# A minibinder against a clostridial sporulation protein

The binder covers two stretches of a sporulation protein from Clostridia, both mostly strand and both running out into loops. Together they present a patch of tyrosine and isoleucine side chains, several acidic residues, and backbone available for hydrogen bonding. The 82-residue minibinder meets this surface with its first helix, three strands and neighbouring loops.

Target sequence: MLGAAIVTVTGRGEAVISNYKGILEYEDSFIRVQTKTCRIRITGVRLAIDYYTNEEMKITGSIDTIEYEN

Starting binder: PRYDAHARAFDAFLSAFPPASQAKGRVLRDRLVAEADAASAAGEVPRVRGELTLTERTGRPVRIRVETNPRRPGEFFVRQIQ

Predicted structure:
């Protein structure tokens, strides 16, 4: 379980991600997050970082998809 | 808590931006870390804040705020405000 990313989605308006290494791409319609084991692709409209810390990030906006890559 | 140890999250966030934006972000990060660590070493709760406009890969401006939160010692919060 060590190193596993945790994604918590509340409705379609926010996603909280923990156990990540960083953000690979950051755009208002598309955010790609690097984790230890995979990448997470988030698409939507007016996406933005509500907060980003050492422990977690919160993405807000209108979320269309959340997909695990690799 | 040492703020320089927690700046890694900000560095990781900056890596999503072009090199010029990363360089601008690192200047702000270094200033905020130094101020927060100095306040903490003096036994005070750091109250440090800065704002910066970065250019993302597509050329769009992204304005961010970076600040300390007394309720979460040792951390900087990064948020997009425009």

All structures and binding outcomes here are computed, not measured. Each mutant is made from the best design so far, called the reference, and compared with it.

## Phenylalanine 17 to glutamate

The variant with phenylalanine 17 changed to glutamate is predicted to bind the target far less tightly than the reference. Binder Phe17, in the loop after the first helix, rests against target Tyr26. With glutamate, the binder cannot be placed reliably, so there are no new contacts to read. Presumably a carboxylate is a poor substitute for a ring against tyrosine, especially among acidic neighbours. Phe17 stays.

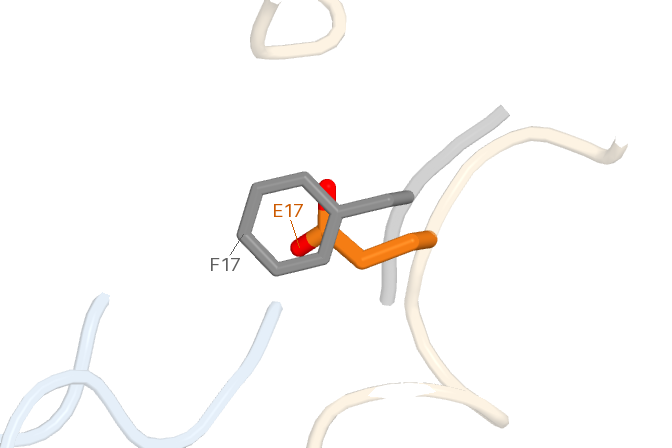
Phenylalanine 17 to glutamate, with the old binder laid onto the new pose, the old side chain gray and the new one orange; target residues, blue in close-ups, are too distant to appear here. Each close-up shows one of several predicted models, with close polar atoms joined by dashes; the description keeps to bonds found in a majority of the models.

## Glutamate 56 to lysine

Versus the reference, the glutamate 56 to lysine mutant is predicted to bind better. On the binder's first strand, Glu56 sits close to the like charge of target Glu27. Lysine lies along target Tyr26 and Glu27 and forms a salt bridge with Asp28, while binder Arg57 and Thr58 gain hydrogen bonds to Glu27. Turning repulsion into attraction probably outweighs some packing lost at binder Arg79 and Gln80. Lys56 is carried forward.

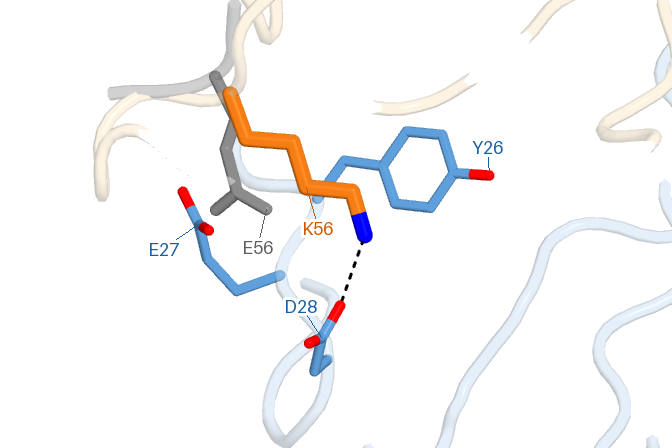
Glutamate 56 to lysine, with target Tyr26, Glu27 and Asp28.

## Phenylalanine 77 to asparagine

With phenylalanine 77 changed to asparagine, modelled binding is on par with the reference. Both side chains contact target Thr53 from the binder's third strand, and asparagine adds a hydrogen bond to the backbone of target Tyr52. The site seems not to need a ring, but the new bond brings no net advantage. The reference keeps Phe77.

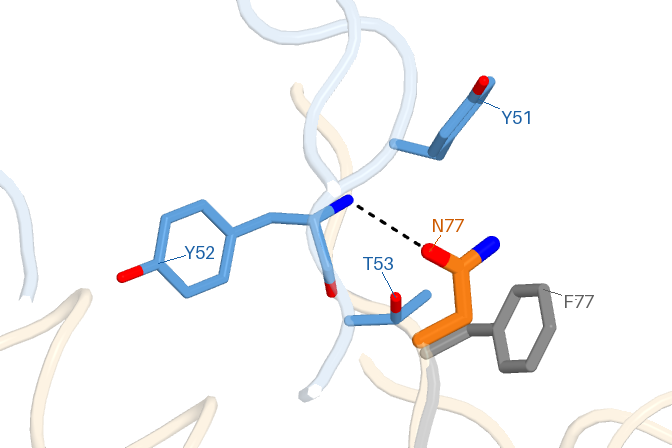
Phenylalanine 77 to asparagine, with target Tyr51, Tyr52 and Thr53.

## Glutamate 75 to threonine and arginine 79 to lysine

The variant combining glutamate 75 to threonine with arginine 79 to lysine is expected to bind about as well as the reference. In a binder loop, Thr75 removes a negative charge near target Glu55 but gives up a hydrogen bond to the backbone of target Asn54. On the third strand, Lys79 keeps the salt bridge to target Asp50 and loses the packing against Tyr51. Binder Gln80 adds a hydrogen bond to the backbone of target Ile49. Gains and losses may cancel, and neither mutation is kept.

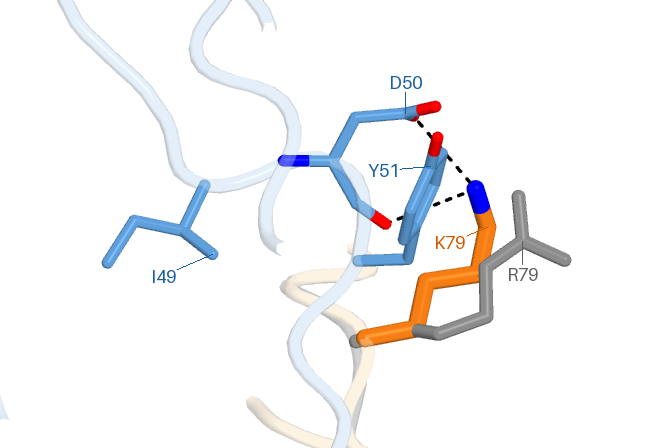
Arginine 79 to lysine, with target Ile49, Asp50 and Tyr51.

## Histidine 6 to alanine

For predicted binding to the target, histidine 6 to alanine is strongly beneficial. His6, in the binder's first helix, leans on target Asn54 and hydrogen bonds to it, whereas alanine hardly reaches it. Further along the helix, however, the backbones of binder Ala9 and Phe13 gain hydrogen bonds to target Tyr52, and binder Ala12 bonds backbone to backbone with target Ile23. My reading is that histidine props the helix away from a better seat. Ala6 joins the reference.

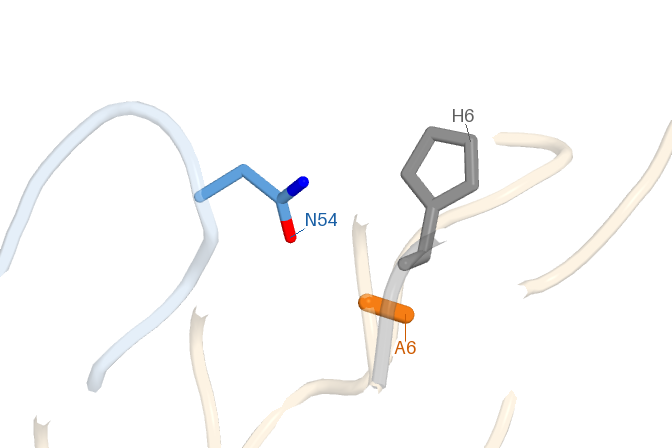
Histidine 6 to alanine, with target Asn54.

## Alanine 12 to asparagine

The alanine 12 to asparagine variant is predicted to bind about as tightly as the reference. This first-helix position retains its backbone bond to target Ile23, and the longer side chain now touches target Lys21 and hydrogen bonds to its backbone. Those contacts may only repay the cost of taking an amide out of water. Ala12 stays.

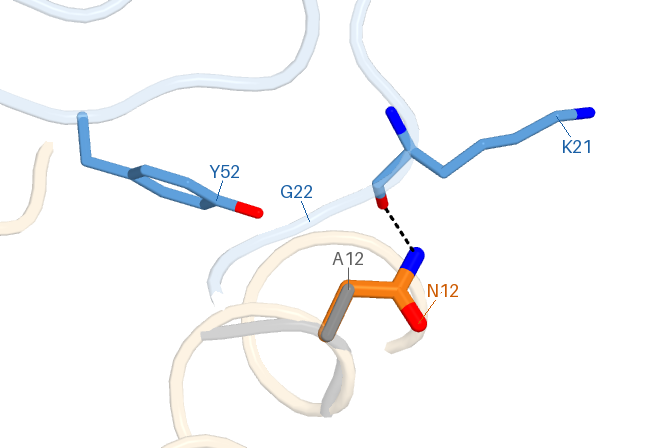
Alanine 12 to asparagine, with target Lys21, Gly22 and Tyr52.

## Threonine 58 to asparagine and valine 78 to serine

Against the reference, threonine 58 to asparagine together with valine 78 to serine gives far worse computed binding. In the binder loop, residue 58 exchanges its packing and hydrogen bond with target Glu27 for a hydrogen bond to Asp28. On the third strand, Ser78 keeps valine's backbone pairing and contact with target Tyr52, though it offers less nonpolar surface.

Binder Ala9 and Phe13 lose their bonds to that tyrosine, and Lys56 comes off target Glu27, although Gln80 gains a backbone bond to target Asp50. Either mutation could be responsible, and both are dropped.

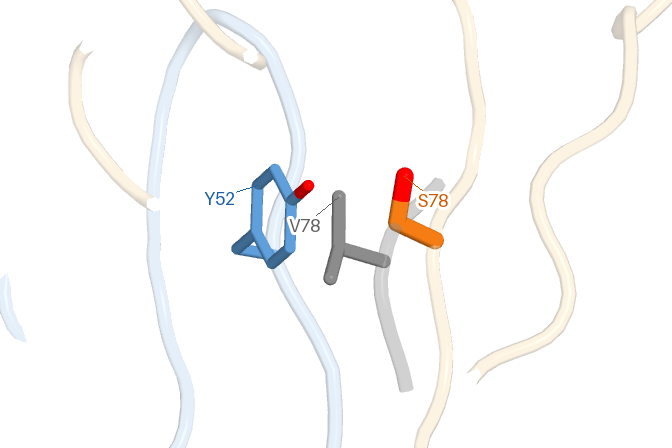
Valine 78 to serine, with target Tyr52.

## Alanine 6 to valine and arginine 79 to valine

With alanine 6 and arginine 79 both changed to valine, modelled binding is looser than in the reference. Binder Val6, like alanine, only grazes target Asn54. Val79 gives up the salt bridge to target Asp50 and the packing against Tyr51, and its neighbour Gln80 loses its contact with target Ala48 and its backbone bond to Ile49. Valine is also less comfortable in a helix than alanine, so the cost could lie at either position. Neither is retained.

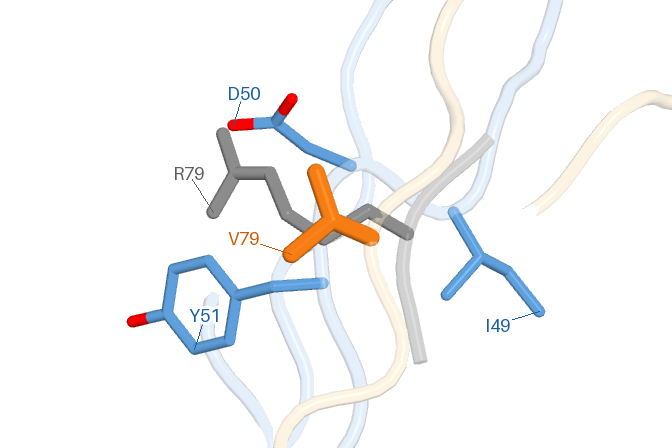
Arginine 79 to valine, with target Ile49, Asp50 and Tyr51.

## Arginine 79 to alanine

The arginine 79 to alanine variant and the reference are expected to bind about equally. Alanine also gives up the interactions with target Asp50 and Tyr51. Binder Gln80 loses the same contacts as in the previous mutant but now pairs with the backbone of target Asp50, and binder Phe13 leaves target Tyr26. The salt bridge thus looks dispensable, which suggests that the previous penalty comes from introducing one or both valines. The reference is unchanged.

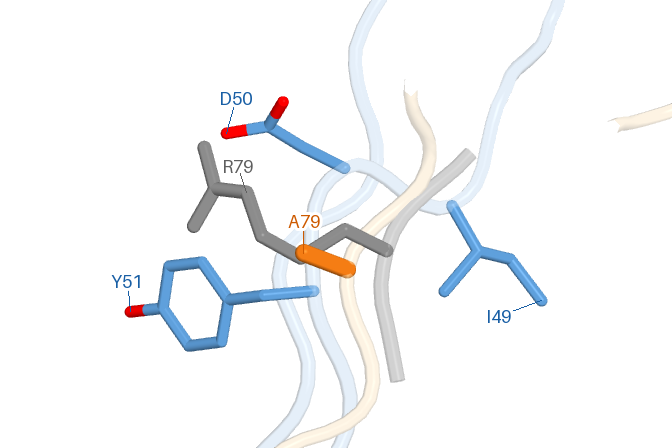
Arginine 79 to alanine, with target Ile49, Asp50 and Tyr51.

## Lysine 56 to leucine

For computed binding, lysine 56 to leucine is detrimental. Leucine still lies against target Tyr26 and Glu27 but cannot form the salt bridge with Asp28. Binder Phe13 also loses its bond to target Tyr52, and Arg79 its bridge to target Asp50. Since lysine outranks both glutamate and leucine, positive charge is probably what this position contributes beyond packing. Lys56 stays.

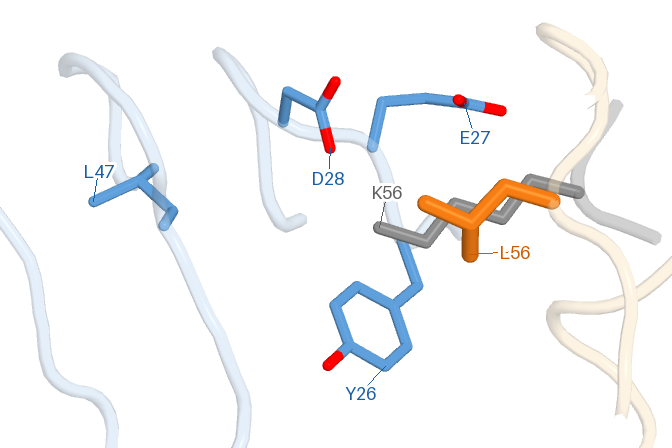
Lysine 56 to leucine, with target Tyr26, Glu27, Asp28 and Leu47.

## Threonine 58 to serine and glutamine 80 to arginine

The variant carrying threonine 58 to serine and glutamine 80 to arginine is predicted to bind more tightly than the reference. Binder Ser58 sheds threonine's packing but hydrogen bonds to target Glu27 through both side chain and backbone. On the third strand, Arg80 loses glutamine's hydrogen bond to target Tyr26, lies against Asp50 as well as Ala48, and moves its backbone pairing from Ile49 to Asp50. Binder Arg79 lets go of target Asp50 and Tyr51.

An added positive charge plausibly suits this acidic surface, but neither mutation is tested alone. Both are carried forward.

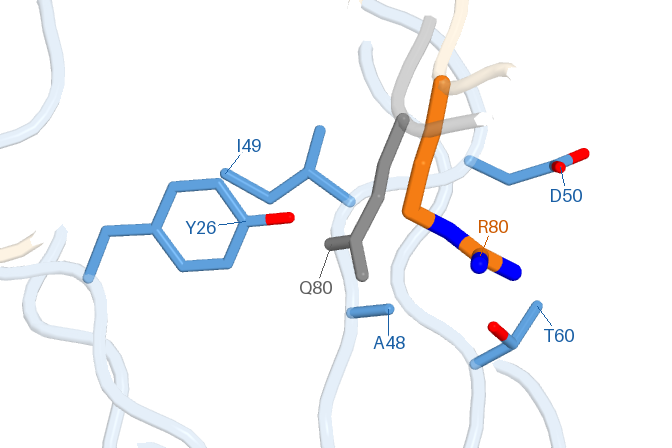
Glutamine 80 to arginine, with target Tyr26, Ala48, Ile49, Asp50 and Thr60.

## Arginine 57 to tyrosine

Versus the reference, the arginine 57 to tyrosine mutant is predicted to bind about equally well. This binder loop residue loses its side-chain hydrogen bond to the backbone of target Leu24, while its own backbone still bonds to target Glu27. The side-chain bond apparently matters little. Arg57 remains.

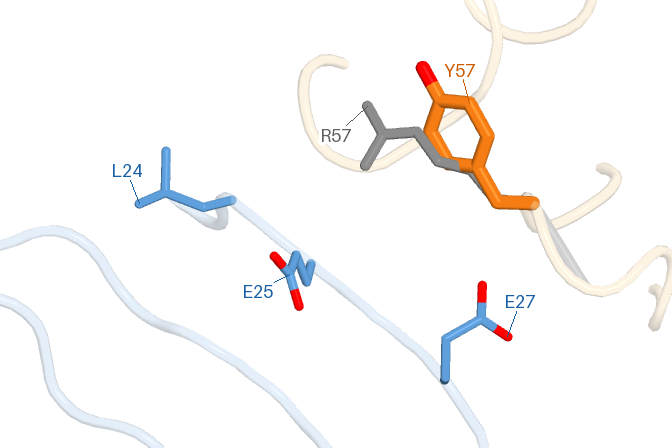
Arginine 57 to tyrosine, with target Leu24, Glu25 and Glu27.

## Arginine 60 to glycine

With arginine 60 changed to glycine, modelled affinity is roughly level with the reference. The binder's second strand loses a salt bridge to target Asp28, and glycine makes no lasting contact, though binder Val62 now settles against target Tyr26. That packing may compensate, or Lys56 may be partner enough for the aspartate. The mutation is not kept.

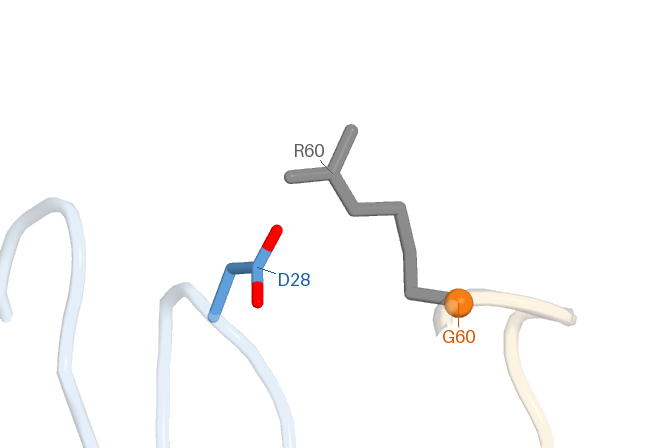
Arginine 60 to glycine, with target Asp28.

## Aspartate 37 to glutamate and phenylalanine 77 to valine

The variant with aspartate 37 to glutamate and phenylalanine 77 to valine is expected to bind much as the reference does. Residue 37, in the binder's second helix, has no persistent contact with the target in either form. Val77 touches target Thr53, as phenylalanine and asparagine do, again suggesting a tolerant position. Neither mutation is adopted.

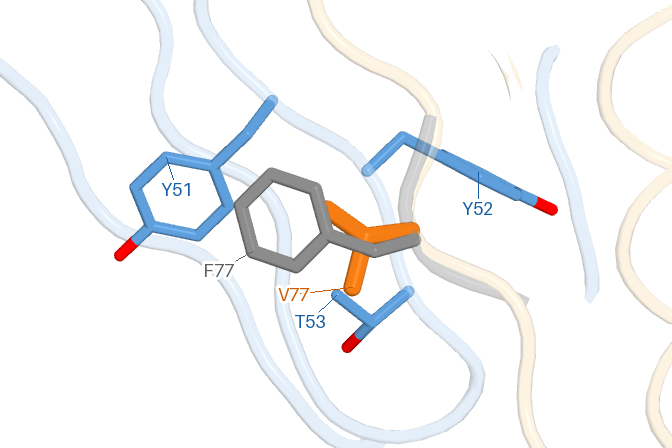
Phenylalanine 77 to valine, with target Tyr51, Tyr52 and Thr53.

## Alanine 12 to threonine and asparagine 69 to aspartate

For predicted binding, alanine 12 to threonine with asparagine 69 to aspartate is neutral. Binder Thr12 keeps the backbone bond to target Ile23, touches Lys21 and hydrogen bonds to Tyr52. Binder Phe13 gains contact with target Ile49, but Ala9 loses its bond to Tyr52, so the helix may simply trade one bond for another. Binder loop residue 69 does not engage the target steadily before or after. The reference stands.

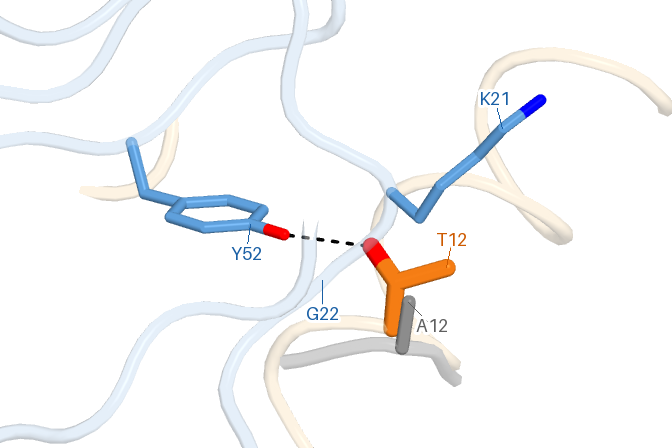
Alanine 12 to threonine, with target Lys21, Gly22 and Tyr52.

## Alanine 5 to methionine and alanine 9 to glutamine

The variant pairing alanine 5 to methionine with alanine 9 to glutamine is computed to bind about as tightly as the reference. In the binder's first helix, Ala5 just brushes target Asn54, and methionine finds no stable partner. Gln9 preserves alanine's contacts with target Tyr52 and Asn54, adding packing and a side-chain hydrogen bond to the tyrosine. The contacts do not explain why this brings no gain. Both alanines stay.

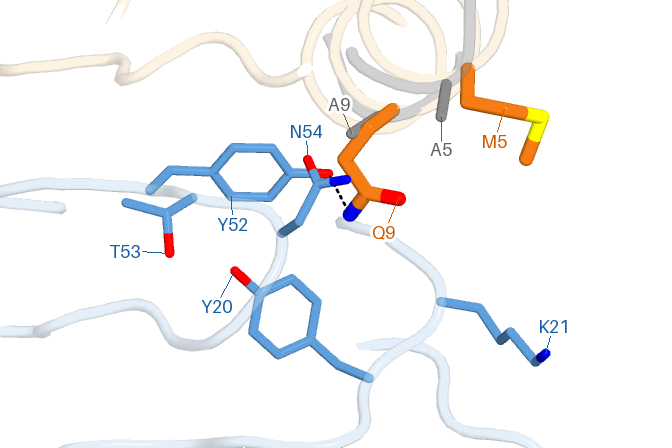
Alanine 9 to glutamine and alanine 5 to methionine, with target Tyr20, Lys21, Tyr52, Thr53 and Asn54.

## What this target wants from a binder

The highest-ranked design carries histidine 6 to alanine, glutamate 56 to lysine, threonine 58 to serine and glutamine 80 to arginine. It is predicted to bind far better than the start, and its interface is modelled with confidence.

Final binder: PRYDAAARAFDAFLSAFPPASQAKGRVLRDRLVAEADAASAAGEVPRVRGELTLTKRSGRPVRIRVETNPRRPGEFFVRRIQ

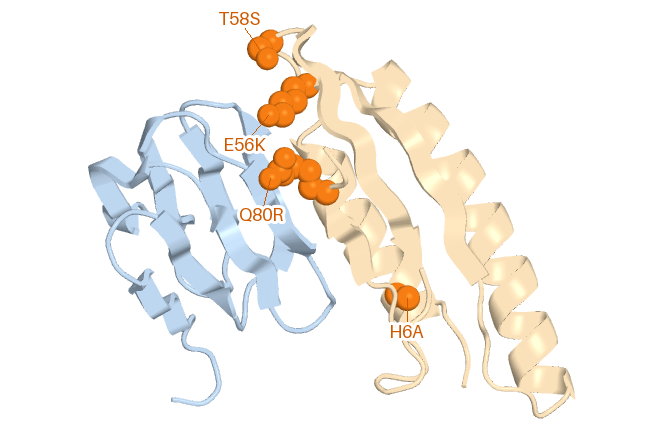
The whole final complex, with the target pale blue, the binder pale orange and the side chains that differ from the start as orange spheres.

The predictions favor a first helix seated closely against target Ile23 and Tyr52, with a small alanine at binder position 6. Binder Phe13 covers target Ile23, Tyr26 and Tyr52, though it is never varied, and Phe17 adds a second ring against Tyr26. Facing target Glu27 and Asp28, they favor a positive side chain at binder position 56, with a small hydroxyl residue at 58. The third strand pairs with the target backbone through Val78 and Arg80, the arginine being favored in combination with Ser58.

The changes to avoid, on these predictions, are glutamate at binder position 17, histidine at 6 and loss of the positive charge at 56, along with the combinations Asn58 with Ser78 and Val6 with Val79. Binder positions 9, 12, 57, 60 and 77 accept the substitutions tried, and 79 accepts lysine or alanine. At those sites, an extra hydrogen bond or salt bridge does little for predicted binding.